Scientist: The target is a DUF4248 domain-containing protein from Flavobacteriia: MYRIVIYPSDIVILTGKSESYARKEIQNLKKELDKKPCQKVTIKEYCVYYGFDLHEVTAVLSKFEIKQAS

The starting antibody Fv, with heavy (HC) and light (LC) chains each numbered sequentially, is: VH: EVQLLESGGGLVQPGGSLRLSCAASGFIFSFKKMSWVRQAPGKGLEWVSSISPFGGDTYYADSVKGRFTISRDNSKNTLYLQMNSLRAEDTAVYYCARLVRDAFVGDYFMDVWGQGTTVTVSS VL: QAVLTQPASLSASPGASASLTCTLRSGLNVGDNAIYWYQQKPGSPPQYLLRYQSFSIKQQGSGVPSRFSGSKDASANAGILLISGLQSEDEADYYCMIYHDDALVFGGGTKLTVL

Here is the predicted structure of the unmutated complex.
Amino acid sequence: MYRIVIYPSDIVILTGKSESYARKEIQNLKKELDKKPCQKVTIKEYCVYYGFDLHEVTAVLSKFEIKQAS
Amino acid sequence: EVQLLESGGGLVQPGGSLRLSCAASGFIFSFKKMSWVRQAPGKGLEWVSSISPFGGDTYYADSVKGRFTISRDNSKNTLYLQMNSLRAEDTAVYYCARLVRDAFVGDYFMDVWGQGTTVTVSS
Amino acid sequence: QAVLTQPASLSASPGASASLTCTLRSGLNVGDNAIYWYQQKPGSPPQYLLRYQSFSIKQQGSGVPSRFSGSKDASANAGILLISGLQSEDEADYYCMIYHDDALVFGGGTKLTVL
Repeated sequence: MYRIVIYPSDIVILTGKSESYARKEIQNLKKELDKKPCQKVTIKEYCVYYGFDLHEVTAVLSKFEIKQAS
Repeated sequence: EVQLLESGGGLVQPGGSLRLSCAASGFIFSFKKMSWVRQAPGKGLEWVSSISPFGGDTYYADSVKGRFTISRDNSKNTLYLQMNSLRAEDTAVYYCARLVRDAFVGDYFMDVWGQGTTVTVSS
Repeated sequence: QAVLTQPASLSASPGASASLTCTLRSGLNVGDNAIYWYQQKPGSPPQYLLRYQSFSIKQQGSGVPSRFSGSKDASANAGILLISGLQSEDEADYYCMIYHDDALVFGGGTKLTVL
């Protein structure tokens, strides 16, 4: 199982947009899902909201984490 | 399979009221912004209303503001449109449509549509 | 003045190409607006076809054949839906849409006839 929480850097990888854009999108998603400030957005929640396939997204993000760690 | 099934259409006199329902299945309803779109006979598509996943924000076309109310019940996976003070120009097929936020642009667009329910406003 | 203008009808032969235009009114710039395209066959609800923003930011709807593609003509301030290799099943109404000021705005639609 890939990690649960989505970060701005993941959105940059998935969309090619800026980190500033990615941070704004996370804040929008928190508002839309009625999350408290301390609550995190999950990769699954991101995928469901934006219509991404969870397995495809986790495969892409896993490749970037392996590449960065090596 | 994602499905949207509208109901509640019918014949009504001008000034009357109707309540449309849209039953959703096959997806996490509470995660999706939802919309109503109508199409008058022989005419094009007209967006009517949208509602946020938890109902905190609602949006209306100018042509229906003050007369129509969009709502949802996430425990029943159902979208509603309350239509009051109906006029002949409200005669149309009413579609329920799911909205998706475009991750690359930040727009919303309809990705799944229901079959529609017909509303006829006639004396 | 309508926000999005589409020609009312267009005819083309089987196997040919059809180019459907969606012109934004003055005050809106096609470069700043992603264009969403929908197909509607008689008696059926609309179906999402594709979105075009730029060559690098484009999306095909699920199950939509690759012969459907989008582009933009900046000089005409217009989005374009190209349908190549026309088939009889492509005969339908086609709508463009933009998201503008929290509203979803449709063009008037183009009826494509395949003769």

Colleague: Every structure and effect described here comes from computational prediction rather than measurement.

Scientist: What does HC Asp102Trp do in CDR-H3?

Colleague: It scores far below the starting design. Asp102 only grazes target Tyr21 and Tyr50, and with tryptophan the antibody cannot be placed reliably. Such faint contacts don't explain the drop, though the aspartate may help shape the loop.

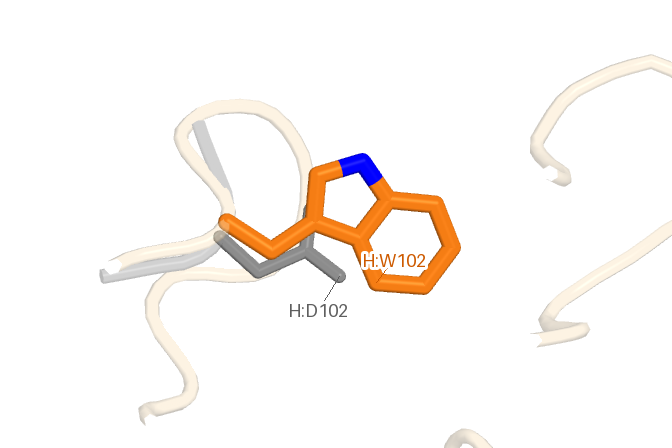
HC Asp102Trp is overlaid on the earlier pose, with the old side chain gray and the new one orange; target residues, blue in close-ups, are too distant to appear here. Each close-up shows one of several predicted models, with close polar atoms joined by dashes; some don't hold up in repeat predictions, and the text doesn't count them.

Scientist: And next door, HC Arg101His?

Colleague: Predicted binding is much weaker. Arg101 forms a salt bridge with target Glu25 and lies against Tyr49 and Tyr50, whereas the histidine variant has no dependable pose. Histidine is shorter and mostly neutral, so it probably cannot both span those rings and pair with the acid.

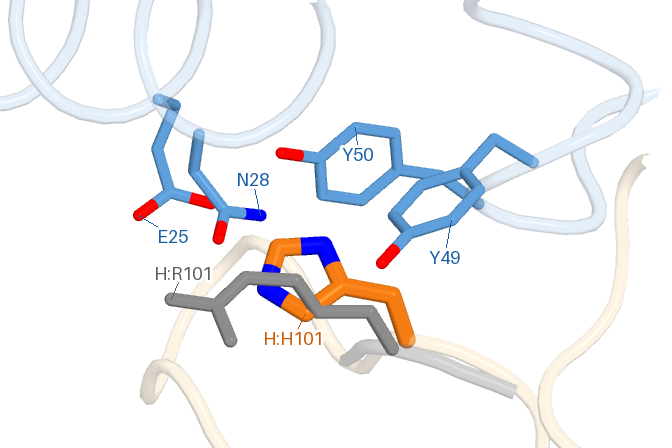
HC Arg101His is overlaid on the earlier pose beside target Glu25, Asn28, Tyr49 and Tyr50.

Scientist: What about HC Ala103Ser, in the same loop?

Colleague: It underperforms badly in silico. Ala103 nestles against target Tyr50 and Phe52 while its backbone hydrogen-bonds to Tyr21. With serine, the model finds no convincing arrangement. A plausible reason is that burying a hydroxyl among these rings costs it contact with water, a price a methyl group avoids.

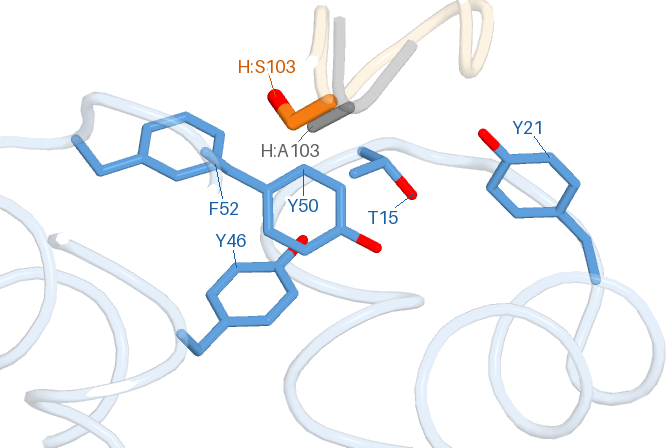
HC Ala103Ser is overlaid on the earlier pose among target Thr15, Tyr21, Tyr46, Tyr50 and Phe52.

Scientist: How does HC Val100Gln fare, also in CDR-H3?

Colleague: It scores above the start and becomes the working design. Valine simply rests against target Tyr50. Glutamine keeps that contact and adds hydrogen bonds to the backbone of target Tyr49 and Tyr50. Its longer, amide-tipped side chain seems to satisfy polar groups that valine cannot.

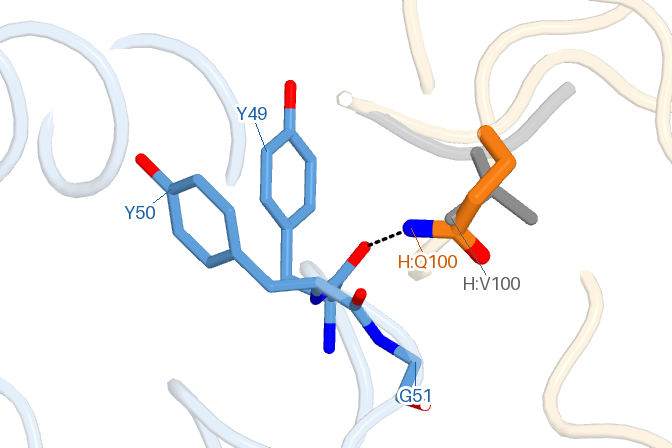
HC Val100Gln is shown with target Tyr49, Tyr50 and Gly51.

Scientist: In CDR-H1, what comes of HC Lys33Arg?

Colleague: Predicted binding is stronger, so the edit joins HC Gln100 in the working design. Lysine and arginine both form a salt bridge with target Glu32, so the contacts alone don't account for the gain. Arginine's broad, flat charged group may meet the carboxylate with better geometry.

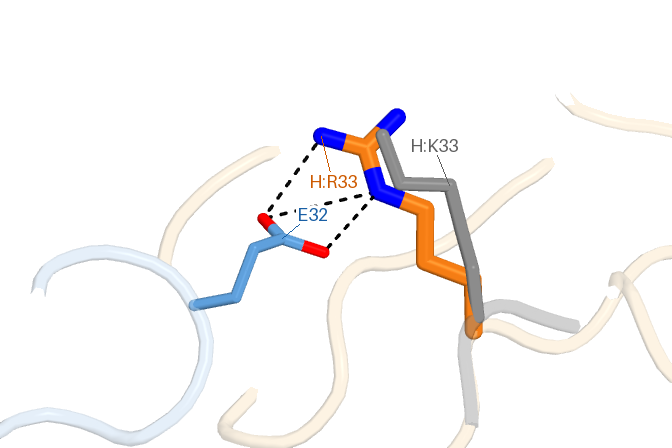
HC Lys33Arg is shown with target Glu32.

Scientist: Back in CDR-H3, what about HC Asp102Tyr?

Colleague: It is predicted to be very harmful. Aspartate's glancing contact with target Tyr21 and Tyr50 gives way to a complex with no reliable pose. Both aromatic replacements fare alike, suggesting that the loop needs aspartate's small size or charge for reasons the interface doesn't reveal.

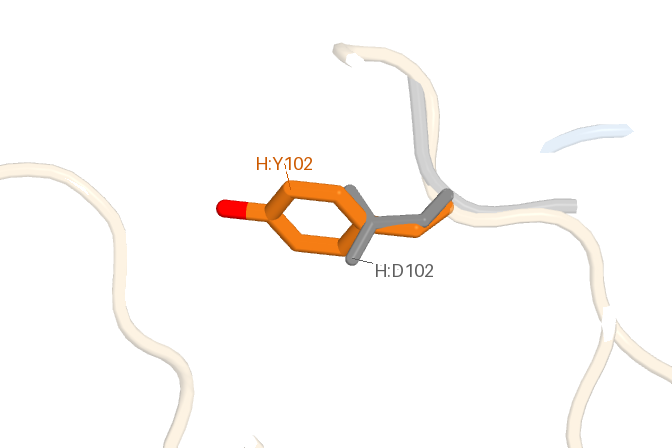
HC Asp102Tyr is shown with no target residue near enough to draw.

Scientist: What happens with HC Phe31His + Asp57Trp, across CDR-H1 and CDR-H2?

Colleague: The pair scores far below the working design. Phe31 lies against target Leu33, Glu45 and Val48, of which histidine keeps only Val48. Asp57 sits near the like charge of target Glu32, while tryptophan leans on target Asn28 and Lys31 and hydrogen-bonds to the Asn28 backbone. Reduced nonpolar contact at HC position 31 may contribute, but the pose also changes, and neither edit can be blamed alone.

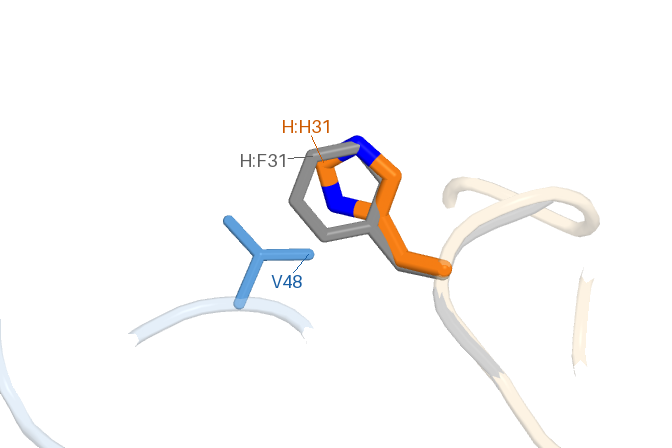
HC Phe31His is shown with target Val48, the old binder overlaid on the new pose.

Scientist: And HC Phe31Tyr + Ser52Met, in those same loops?

Colleague: This variant underperforms the working design in silico. Tyrosine preserves the ring's contacts with target Leu33, Glu45 and Val48. Ser52 hardly reaches target Glu32, whereas methionine presses against Lys31 and Glu32, and HC Asp57 is no longer close to that glutamate. These changes look benign, so the contacts leave the decline unexplained.

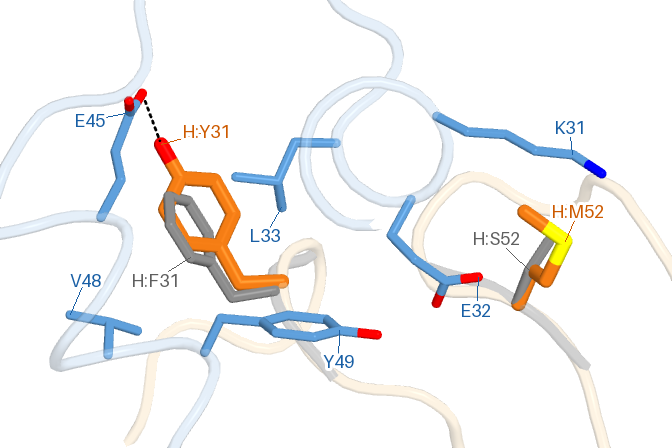
HC Phe31Tyr + Ser52Met is shown with target Lys31, Glu32, Leu33, Glu45, Val48 and Tyr49.

Scientist: What is the effect of HC Phe104Glu in CDR-H3?

Colleague: Predicted binding is far weaker. Phe104 covers target Thr15 and Phe52. Glutamate keeps the backbone hydrogen bond to target Lys17 but loses that packing. HC Gly106 also loses its bond to target Tyr21, although HC Tyr108 gains packing against Tyr49. A charged group is probably a poor substitute for a ring on this largely nonpolar patch.

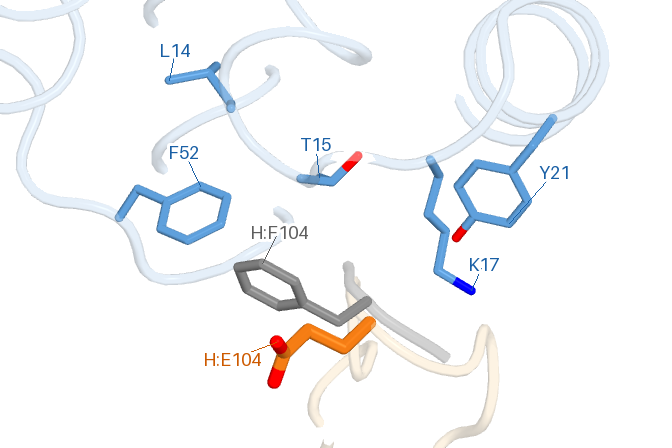
HC Phe104Glu is shown with target Leu14, Thr15, Lys17, Tyr21 and Phe52.

Scientist: Further along the loop, how about HC Gly106Phe?

Colleague: It scores below the working design. Glycine's backbone hydrogen bond to target Tyr21 disappears, and the new ring settles against target Tyr21 and Glu25. Glycine may permit a backbone shape that presents the bond, and the added packing apparently doesn't repay its loss.

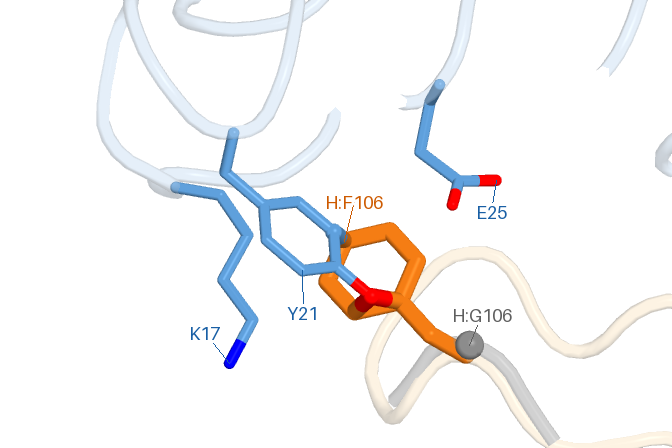
HC Gly106Phe is shown with target Lys17, Tyr21 and Glu25.

Scientist: What does HC Ala103Leu give?

Colleague: It underperforms by a wide margin in silico. Leucine retains alanine's contacts with target Tyr21, Tyr50 and Phe52 and also reaches Thr15 and Glu25. Elsewhere, HC Arg33 gains packing against target Glu32, but HC Phe104 comes off target Phe52. The larger side chain seems to crowd its neighbor. Together with the serine result, this suggests a site for something both small and nonpolar.

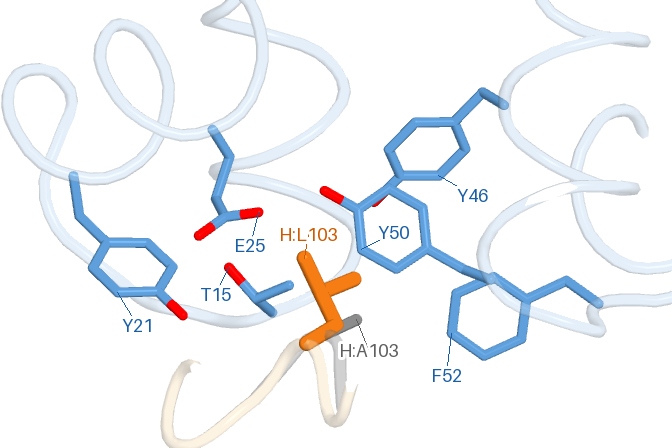
HC Ala103Leu is shown with target Thr15, Tyr21, Glu25, Tyr46, Tyr50 and Phe52.

Scientist: How does HC Arg33Tyr + Pro53Asn compare?

Colleague: The combination is predicted to be very harmful. In the working design, Arg33 pairs with target Glu32 and Pro53, in CDR-H2, rests against the same residue. The variant yields no trustworthy pose. Removing the positive charge is a possible cause, but its effect can't be separated from replacing the rigid proline with a polar residue.

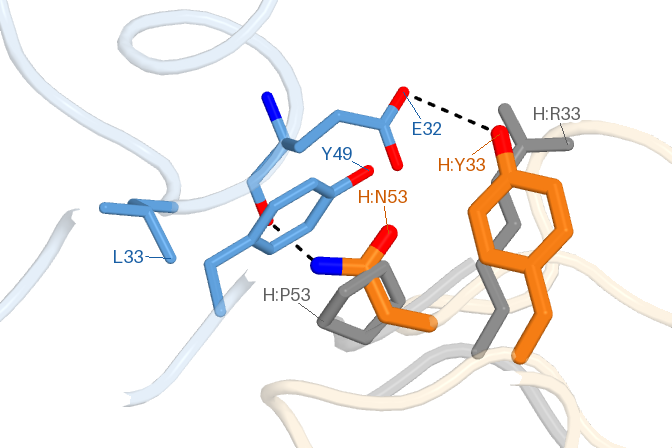
HC Arg33Tyr + Pro53Asn is shown with target Glu32, Leu33 and Tyr49.

Scientist: And HC Ala103Arg?

Colleague: It scores far below the working design. Where alanine fits against target Tyr50 and Phe52 and bonds to Tyr21, arginine leaves the antibody's placement uncertain. Being long and charged, it likely combines the drawbacks of leucine's bulk and serine's polarity.

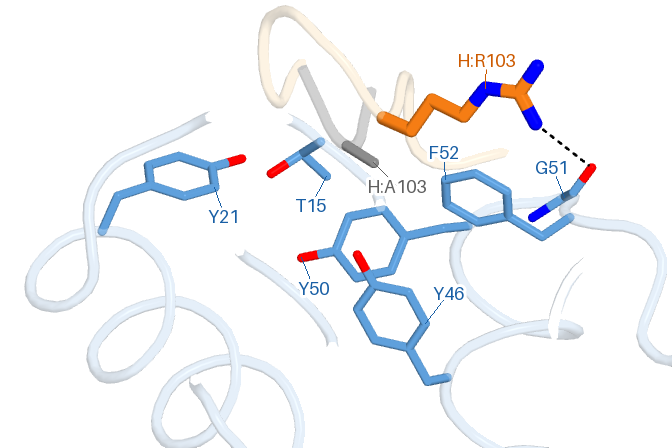
HC Ala103Arg is shown with target Thr15, Tyr21, Tyr46, Tyr50, Gly51 and Phe52.

Scientist: What about HC Phe54Trp + Tyr108Leu, in CDR-H2 and CDR-H3?

Colleague: Predicted binding is much weaker. Phe54 lies against target Leu33 and Asp34, and Tyr108 hydrogen-bonds to target Glu32 and Tyr49. The variant's pose is too uncertain to read new contacts. Tryptophan might be too large, or leucine might not fill the space of a ring; the pair doesn't distinguish these.

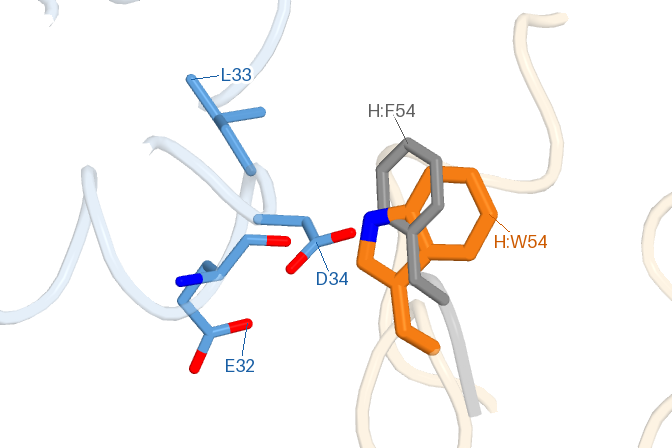
HC Phe54Trp is shown with target Glu32, Leu33 and Asp34.

Scientist: Within CDR-H3, how does HC Arg101Lys + Val105Tyr do?

Colleague: It heavily underperforms the working design in silico. Lysine keeps the salt bridge to target Glu25 and the packing against Tyr49 and Tyr50. HC position 105 stays peripheral, brushing target Lys17 instead of Tyr21. However, HC Phe104 loses target Phe52, and HC Gly106 loses its bond to target Tyr21. Either edit, or both, may shift the loop enough to disturb these neighbors.

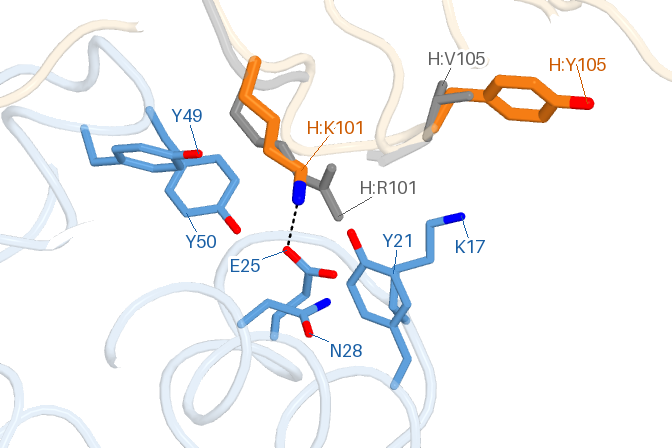
HC Arg101Lys + Val105Tyr is shown with target Lys17, Tyr21, Glu25, Asn28, Tyr49 and Tyr50.

Scientist: What follows from HC Gln100Ile + Tyr108Ser?

Colleague: That pair is predicted to be harmful. Isoleucine still touches target Tyr50 but cannot make glutamine's hydrogen bonds to the target backbone. Serine makes no lasting contact where tyrosine bonds to target Glu32 and Tyr49. The earlier comparison with valine suggests that losing the amide matters, though losing the ring may contribute too.

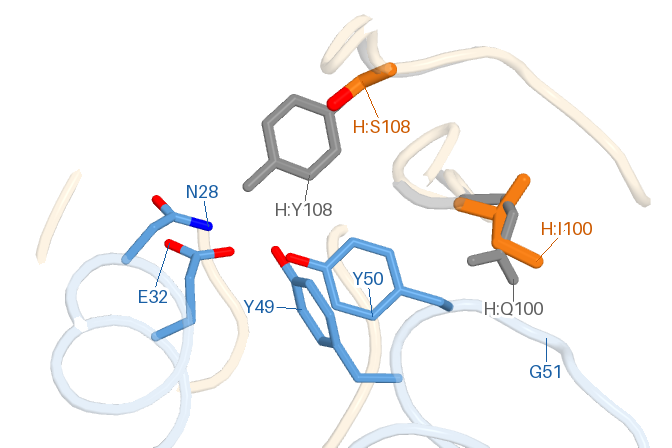
HC Gln100Ile + Tyr108Ser is shown with target Asn28, Glu32, Tyr49, Tyr50 and Gly51.

Scientist: And HC Pro53Leu + Tyr108Phe?

Colleague: It outperforms the working design in silico, and both edits are carried forward. Leucine keeps proline's contact with target Glu32 and extends to Tyr49. Phenylalanine gives up the hydrogen bonds to target Glu32 and Tyr49 and instead sits against Tyr49. HC Asp57 also ceases to lie near the like charge of target Glu32. Nonpolar packing around that tyrosine, perhaps with less repulsion, may outweigh the lost bonds, but neither edit can take the credit alone.

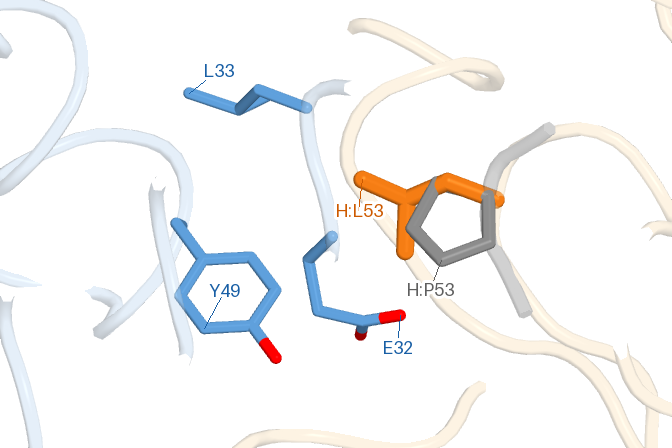
HC Pro53Leu is shown with target Glu32, Leu33 and Tyr49.

Scientist: What about HC Phe31Tyr + LC Ile57Asn, the latter in CDR-L2?

Colleague: Predicted binding is essentially unchanged, so the working design stays as it is. Tyrosine keeps the contacts with target Leu33, Glu45, Val48 and Tyr49 and adds a hydrogen bond to Glu45. LC position 57 only skims target Lys17 either way, while HC Phe104 loses its backbone bond to that lysine. The gain and loss may cancel, or both may matter little.

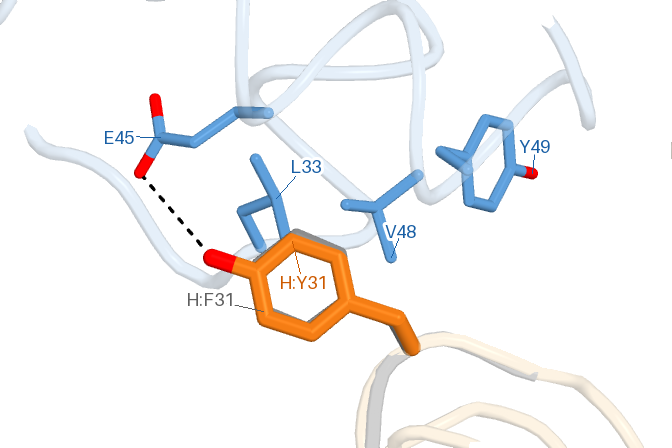
HC Phe31Tyr is shown with target Leu33, Glu45, Val48 and Tyr49.

Scientist: Which design ranks highest overall?

Colleague: The one carrying HC Lys33Arg + Pro53Leu + Val100Gln + Tyr108Phe. It scores far above the start, and its interface is predicted with confidence.

Its sequence is: VH: EVQLLESGGGLVQPGGSLRLSCAASGFIFSFKRMSWVRQAPGKGLEWVSSISLFGGDTYYADSVKGRFTISRDNSKNTLYLQMNSLRAEDTAVYYCARLQRDAFVGDFFMDVWGQGTTVTVSS VL: QAVLTQPASLSASPGASASLTCTLRSGLNVGDNAIYWYQQKPGSPPQYLLRYQSFSIKQQGSGVPSRFSGSKDASANAGILLISGLQSEDEADYYCMIYHDDALVFGGGTKLTVL

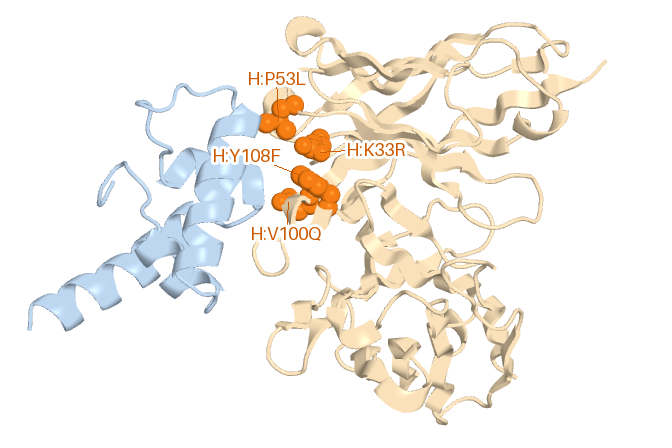
The whole final complex is shown with the target pale blue, the binder pale orange and the side chains that differ from the start as orange spheres.

Scientist: So what does this target want from a binder?

Colleague: The predictions favor an HC interface built around target Tyr49 and Tyr50. HC Lys32 and Gln100 hydrogen-bond to the backbone in that stretch, with glutamine preferred over valine at 100. Nonpolar HC Leu53 and Phe108, favored as a pair, lie against target Tyr49. Nearby, HC Ile28 and the rings at HC 31 and 54 cover the surface around target Val48 and Leu33. Positive charges meet the target's acids, with arginine the best tried at both HC 33, facing Glu32, and HC 101, facing Glu25.

In the middle of CDR-H3, they favor small, nonpolar Ala103, an aromatic Phe104 against target Thr15 and Phe52, and Gly106 with its backbone bond to target Tyr21. They argue against aromatics in place of HC Asp102, bulk or polarity at 103, an acid at 104 and a large ring at 106. In this loop, extra contact is not expected to pay when it displaces what is already there.